Substitutions in a nanobody designed against the POU4F2 POU-specific domain

The target is the POU-specific domain of human POU domain, class 4, transcription factor 2.

Target sequence: DVDADPRDLEAFAERFKQRRIKLGVTQADVGSALANLKIPGVGSLSQSTICRFESLTLSHNNMIALKPILQAWLEEAE

Starting nanobody sequence: QLQLVESGGGLVQAGGSMRLSCAASGTIRNMVVGWHRQAPGKQRELVAKIILDVTLYDDSVKGRFTISRDNTKNTVYLQMNSLKVEDTAVYYCAARSLLSPSYEYWGQGTQVTVSS

A model of the two together, with the target as the first chain:
């Protein structure tokens, strides 16, 4: 998971989406919880940020930067 | 639940350095941990925060303060260099989960006094 392999990012994005849905948490809920982090390069997080992550429409660098934060979110939510 | 204990505060001359420690009673690996300060008559303000490898600093301390963490000790540090009288405040360690935008756990605070 250290590598920025596009297949790893795609697999994580799909897993994140499915696990979020199973938990009953909306993209807006995740965005709201993370809004104040201001990750370098990514800026403020929002519902649209989560939507773009899940649909793989964020830049590659932003996908890489956001993945560890979303992984940590999942670990806390489950 | 989670308890936070600050240490390392005290009196220091302007231009000097000091390191604050925030020891947690449990894992803080996936939490946002922040240092806040409150000077007399002022509102509490965020000074620095850390989550995983991401750090963010208030402009007034950027370049002078460094936040870091040691997950094996469940401890977060604030290294304060080039201290100014204006840095005088009670410094609080606070933590929140990534599930909530609000800090849920607060320490009791440690006094930092910078003399000229």
């Amino acid at each position: 998971d250290v590598d920025a392999d596009p297949r790893d990012l795609e697999a994580f994005a799909e897993r994140f989406k499915q696990r979020r849905i199973k938990l009953g948490v909306t993209q807006a809920d995740v965005g709201s919880a993370l809004a104040n982090l201001k990750i370098p390069g990514v800026g403020s997080l929002s519902q649209s940020t989560i939507c773009r992550f899940e649909s793989l429409t964020l830049s590659h660098n932003n996908m890489i930067a956001l993945k560890p934060i979303l992984q940590a979110w999942l670990e806390e939510a489950e | 639940q989670l308890q936070l204990v600050e240490s390392g505060g005290g009196l220091v001359q302007a231009g000097g350095s000091m390191r604050l420690s925030c020891a947690a009673s449990g894992t803080i690996r996936n939490m946002v941990v922040g240092w806040h300060r409150q000077a007399p008559g002022k509102q509490r303000e965020l000074v620095a925060k850390i989550i995983l490898d991401v750090t963010l600093y208030d402009d007034s301390v950027k370049g002078r303060f460094t936040i870091s963490r040691d997950n094996t000790k469940n401890t977060v540090y604030l290294q304060m260099n080039s201290l100014k009288v204006e840095d005088t405040a009670v410094y609080y360690c606070a933590a929140r989960s990534l599930l909530s935008p609000s800090y849920e756990y607060w320490g009791q605070g440690t006094q930092v006094t910078v003399s000229s």

All structures and outcomes here are computed rather than measured, and real binding may differ.

Step 1 makes the substitution Arg29→Thr in the binder's CDR1 loop, where the arginine has no consistent contact with the target. The variant's affinity is estimated to be far lower than that of the reference, meaning the best design so far, here the starting one. The model cannot place the variant reliably, and the contacts do not explain why. Arg29 stays.

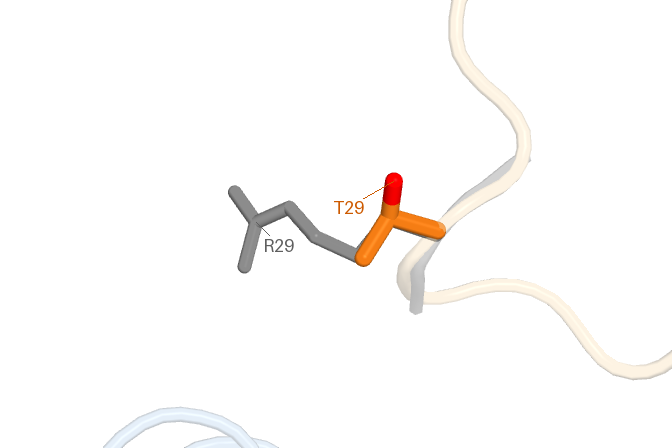
Arg29→Thr, with no target residue near enough to draw; close-ups show the old side chain in gray, the new one in orange and target residues in blue. These views use one predicted model apiece and draw its polar contacts as dashes; the text goes by what most predictions agree on, which may be fewer bonds.

Step 2 pairs Asn30→Phe in CDR1 with Leu99→Met in CDR3. Asn30 rests against target Ala72 and Glu76 and hydrogen-bonds to Glu75 and Glu76, while Leu99 lies against target Trp73, Glu76 and Ala77. Together the substitutions sharply lower predicted affinity, and both are discarded. No dependable complex emerges. Phenylalanine cannot supply asparagine's side-chain hydrogen bonds, which may matter, but methionine could share the blame.

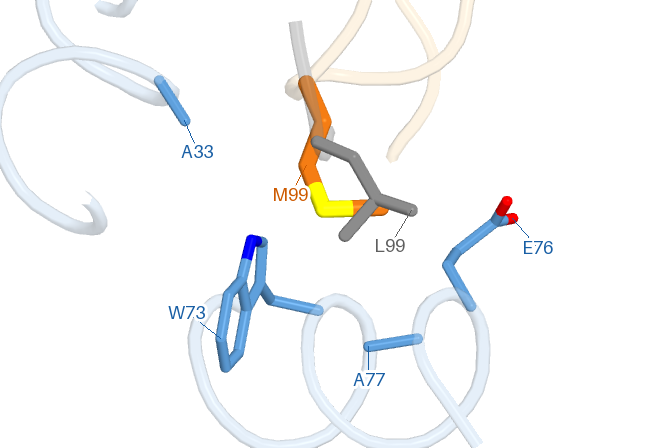
Leu99→Met with target Ala33, Trp73, Glu76 and Ala77.

Step 3 combines Leu56→Glu in CDR2 with Ser102→Asp in CDR3. Leu56 touches target Lys38, and Ser102 has no regular partner. The predicted result is a gain in affinity, so this variant becomes the reference. Glu56 still lies against Lys38, while Asp102 makes no lasting contact. A negative side chain plausibly suits the positive lysine, although no salt bridge is seen and neither substitution is tested alone.

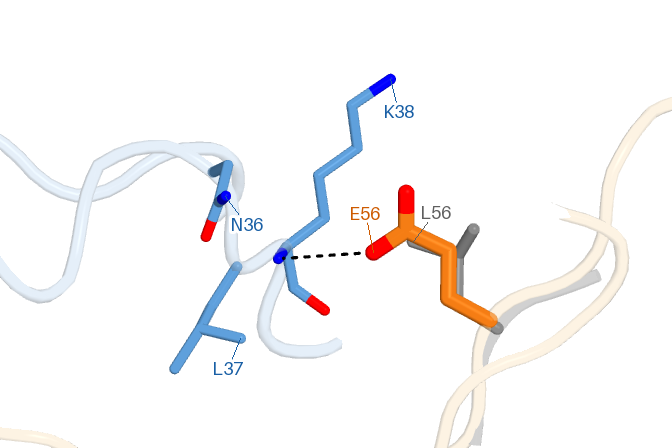
Leu56→Glu with target Asn36, Leu37 and Lys38.

Step 4 makes Leu98→Val and Leu99→Gly in CDR3. Leu98 sits among target Leu34, Ala72 and Trp73, and Leu99 covers target Trp73, Glu76 and Ala77. Following these substitutions, the binder is expected to bind far less tightly, so both leucines stay. The variant's position on the target is uncertain. Shortening one side chain and deleting the other probably removes much of the hydrophobic packing around Trp73.

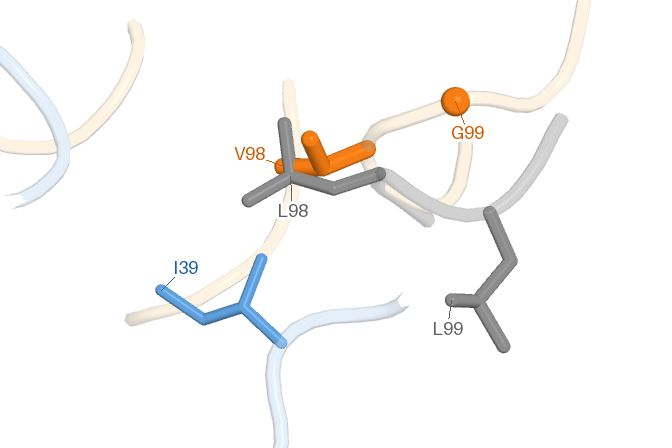
Leu98→Val and Leu99→Gly with target Ile39.

Step 5 introduces Val54→Ile in CDR2 and Tyr103→Trp in CDR3. Val54 touches only target Pro40, and Tyr103 has no persistent contact. The calculations indicate that the pair favors complex formation, and both enter the reference. Ile54 now reaches target Ile39 and Ile69 as well as Pro40, whereas Trp103 gains no partner. Isoleucine's extra carbon seems to fill this hydrophobic patch better, though an indirect contribution from the tryptophan remains possible.

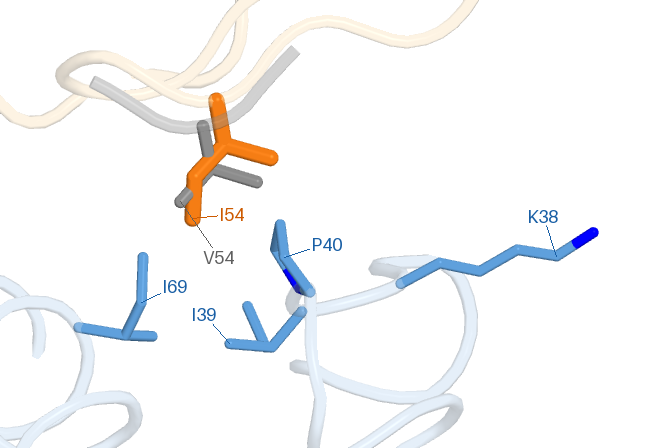
Val54→Ile with target Lys38, Ile39, Pro40 and Ile69.

Step 6 tests Asn30→Tyr with Leu98→Ile. In the reference, Asn30 meets target Ala72 and Glu76 and hydrogen-bonds to Glu75. Leu98 contacts target Leu34, Ala72 and Trp73, with a backbone hydrogen bond to the last. Affinity is estimated to fall far below that of the reference, which is retained. With no reliable complex to inspect, the cause is a guess: tyrosine may be too bulky, or isoleucine's branch near the backbone may fit poorly.

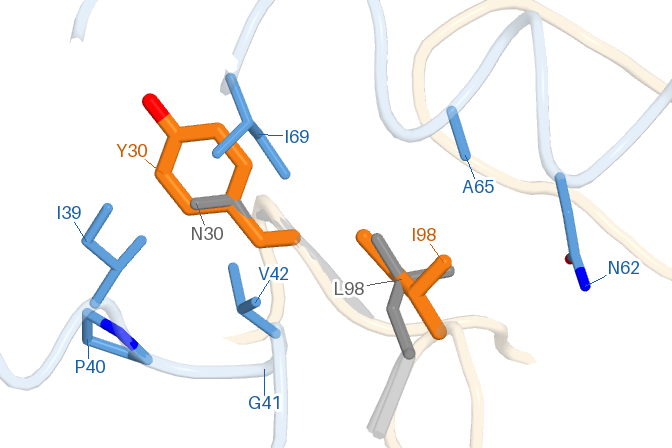
Leu98→Ile and Asn30→Tyr with target residues including Ile39, Pro40, Asn62 and Ile69.

Step 7 makes Val32→Trp in CDR1 and Pro101→Phe in CDR3. Val32 grazes target Leu37, and Pro101 brushes target Ser32, Ala33 and Asn36. The pair greatly reduces modelled affinity and is dropped. The model finds no convincing placement. These sites may lack room for aromatic rings, or CDR3 may need the rigidity of proline.

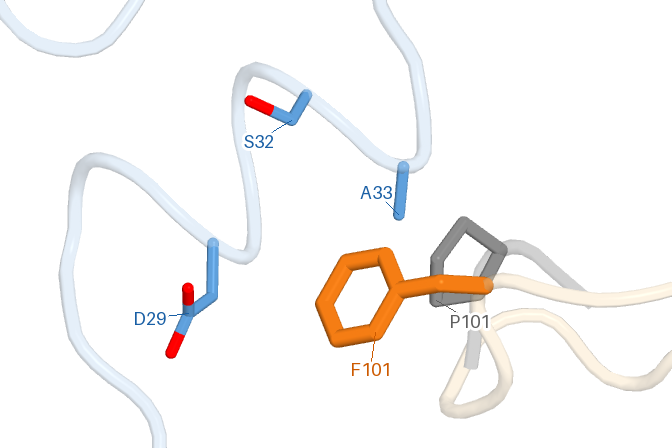
Pro101→Phe with target Asp29, Ser32 and Ala33.

Step 8 makes Thr55→Ile at a CDR2 position with no stable target contact. The prediction suggests no real difference in affinity, and the reference keeps Thr55. Ile55 also finds no partner, which probably explains the tolerance. Elsewhere, binder Leu98 and Pro101 pick up target Ile69 and Ala33, respectively. Binder Ile54 loses target Pro40 and Ile69, and binder Arg29 loses a salt bridge that it now makes to target Glu75 in the reference.

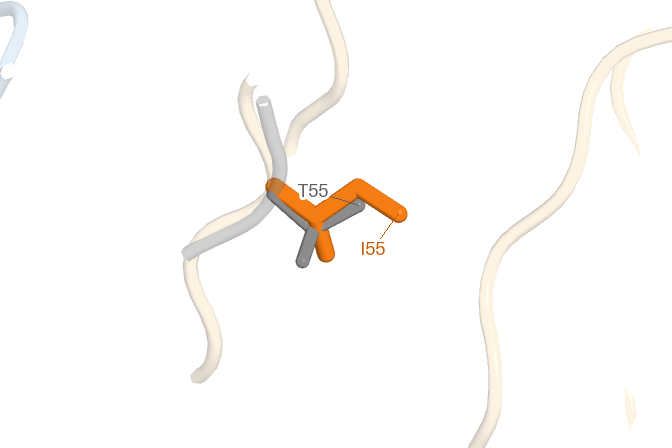
Thr55→Ile, with no target residue near enough to draw.

Step 9 makes Ile54→Gly, at the residue lying against target Ile39, Pro40 and Ile69. After this substitution, the binder is predicted to hold the target much less tightly, so Ile54 stays. No trustworthy arrangement is found. Glycine presumably leaves the patch uncovered and may loosen CDR2. The order of isoleucine over valine, with glycine far behind isoleucine, fits a need for hydrophobic bulk here.

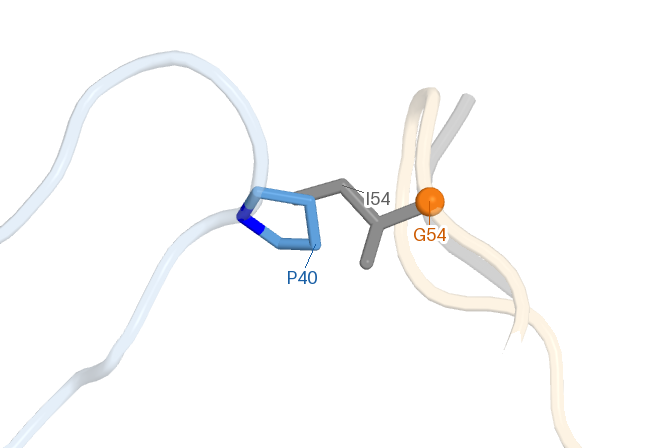
Ile54→Gly with target Pro40.

Step 10 makes Arg96→His in CDR3, where the arginine hydrogen-bonds to the backbone of target Ala33. By calculation, the substitution favors complex formation, and it joins the reference. His96 has no regular target contact, but binder Pro101 settles against Ala33. The smaller residue may let the loop sit more comfortably. However, the same proline contact appears in step 8 without benefit, so the contacts do not fully explain the gain.

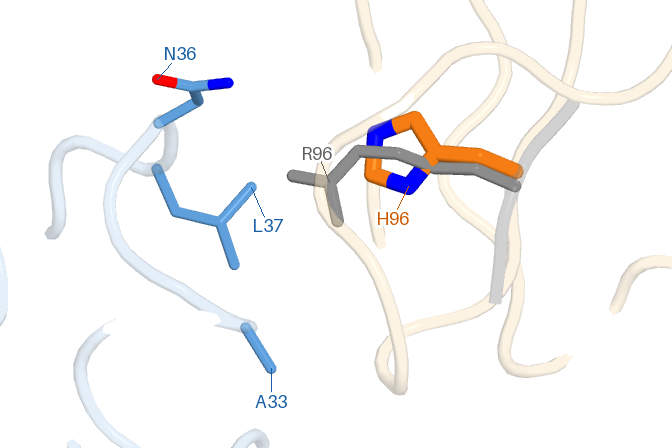
Arg96→His with target Ala33, Asn36 and Leu37.

Step 11 combines Leu99→Lys with Pro101→Phe. Leu99 lies against target Trp73, Glu76 and Ala77, and Pro101 against target Ala33. The estimated affinity is far below that of the reference, and neither substitution is kept. The binding geometry is unresolved. Lysine may be a poor replacement for leucine's nonpolar surface despite the nearby glutamate, but Pro101→Phe also features in the loss at step 7 and could be responsible.

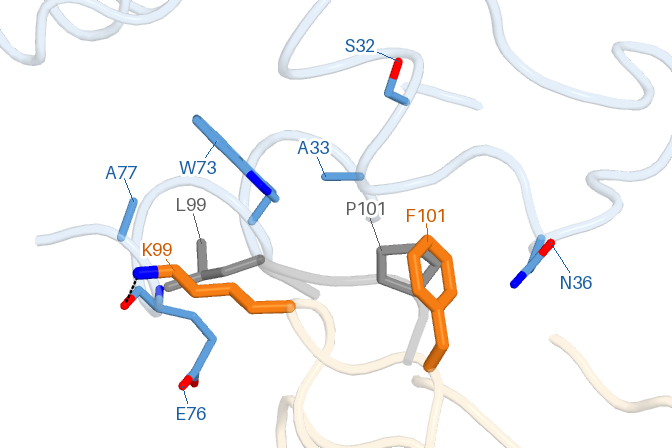
Leu99→Lys and Pro101→Phe with target Ser32, Ala33, Asn36, Trp73, Glu76 and Ala77.

Step 12 makes Arg29→Lys and Glu56→Leu. Arg29 forms a salt bridge with target Glu75, while Glu56 leans on target Lys38 and hydrogen-bonds to its backbone. These substitutions lower predicted affinity, and the reference stands. Lys29 only just reaches Glu75, Leu56 touches Lys38 without the hydrogen bond, and binder Ile51 loses target Ile69. Either weakened polar interaction could account for the decline.

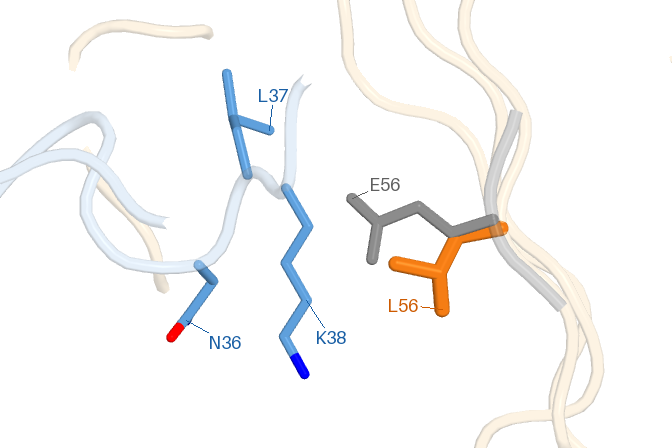
Glu56→Leu with target Asn36, Leu37 and Lys38.

Step 13 tests Asn30→Lys alone. Asn30 contacts target Ala72 and Glu76 and hydrogen-bonds to Glu75 and Glu76. The model points to a loss in affinity, so Asn30 remains. Yet Lys30 touches all three residues and forms salt bridges with both glutamates, while binder Val32 and Pro101 gain contacts with target Leu37 and Asn36, respectively. The contacts do not explain the loss. Perhaps desolvating and immobilizing a long, charged side chain costs more than the salt bridges return.

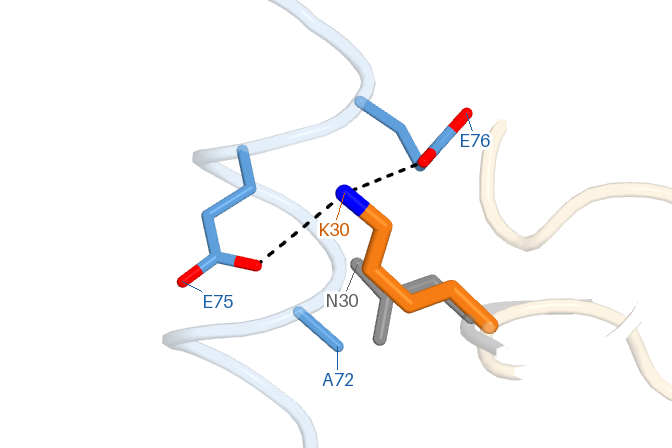
Asn30→Lys with target Ala72, Glu75 and Glu76.

Step 14 pairs Lys49→Leu in CDR2 with Pro101→Ile. Lys49 hydrogen-bonds to the backbone of target Asn36, and Pro101 touches target Ala33. With these substitutions, the binder is expected to bind far more weakly, and both are rejected. Leu49 merely skims target Leu37, while Ile101 meets Ala33 and Asn36. Binder Leu98 gains contact with target Ile69 and a backbone hydrogen bond to Trp73. However, binder Ile51 loses target Ile69, and binder Ile54 loses target Ile39 and Pro40. The pair appears to loosen the hold of CDR2, possibly through the missing lysine hydrogen bond.

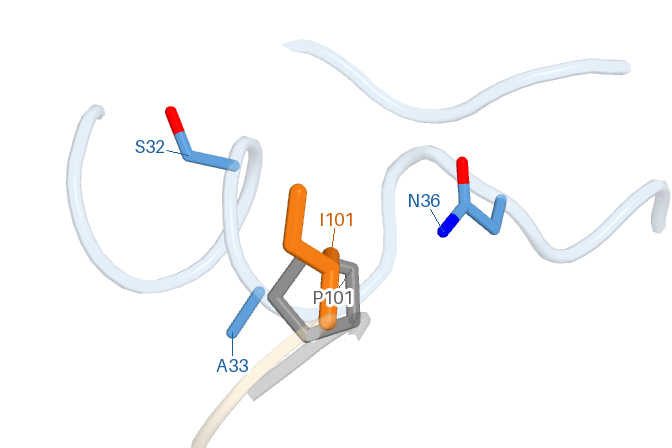
Pro101→Ile with target Ser32, Ala33 and Asn36.

The best design is the reference established at step 10, which is predicted to bind far better than the start. It carries Val54→Ile, Leu56→Glu, Arg96→His, Ser102→Asp and Tyr103→Trp.

Final sequence: QLQLVESGGGLVQAGGSMRLSCAASGTIRNMVVGWHRQAPGKQRELVAKIILDITEYDDSVKGRFTISRDNTKNTVYLQMNSLKVEDTAVYYCAAHSLLSPDWEYWGQGTQVTVSS

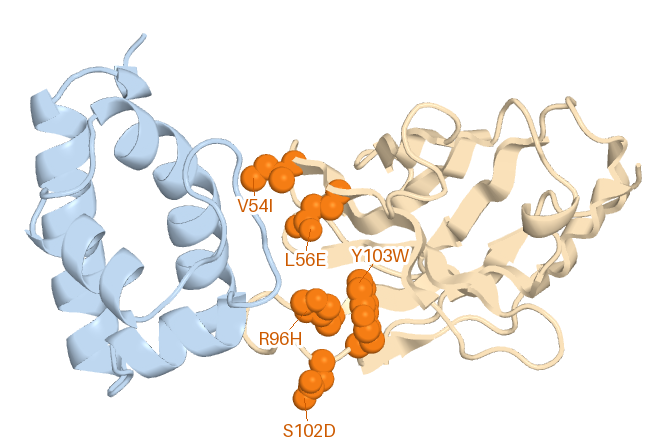
The final complex, with the target in pale blue, the binder in pale orange and side chains that differ from the start as orange spheres.

Against this target, the predictions favor two groups of aliphatic side chains. Binder Leu98 and Leu99 cover the helical surface around target Trp73, while binder Ile51, Leu52 and Ile54 cover target Leu37, Ile39, Pro40, Pro68 and Ile69. Polar residues complete the interface: binder Arg29 and the small, neutral Asn30 engage the target's Glu75 and Glu76 pair, and binder Lys49 and Glu56 hydrogen-bond to the target backbone at Asn36 and Lys38. Histidine is preferred to arginine at binder position 96, and position 55 tolerates isoleucine.

The predictions argue against threonine at binder position 29, lysine at 30 and glycine at 54. On the less direct evidence of paired substitutions, they also favor avoiding aromatic rings at positions 30 and 32 and leaving binder Lys49, Leu98, Leu99 and Pro101 in place.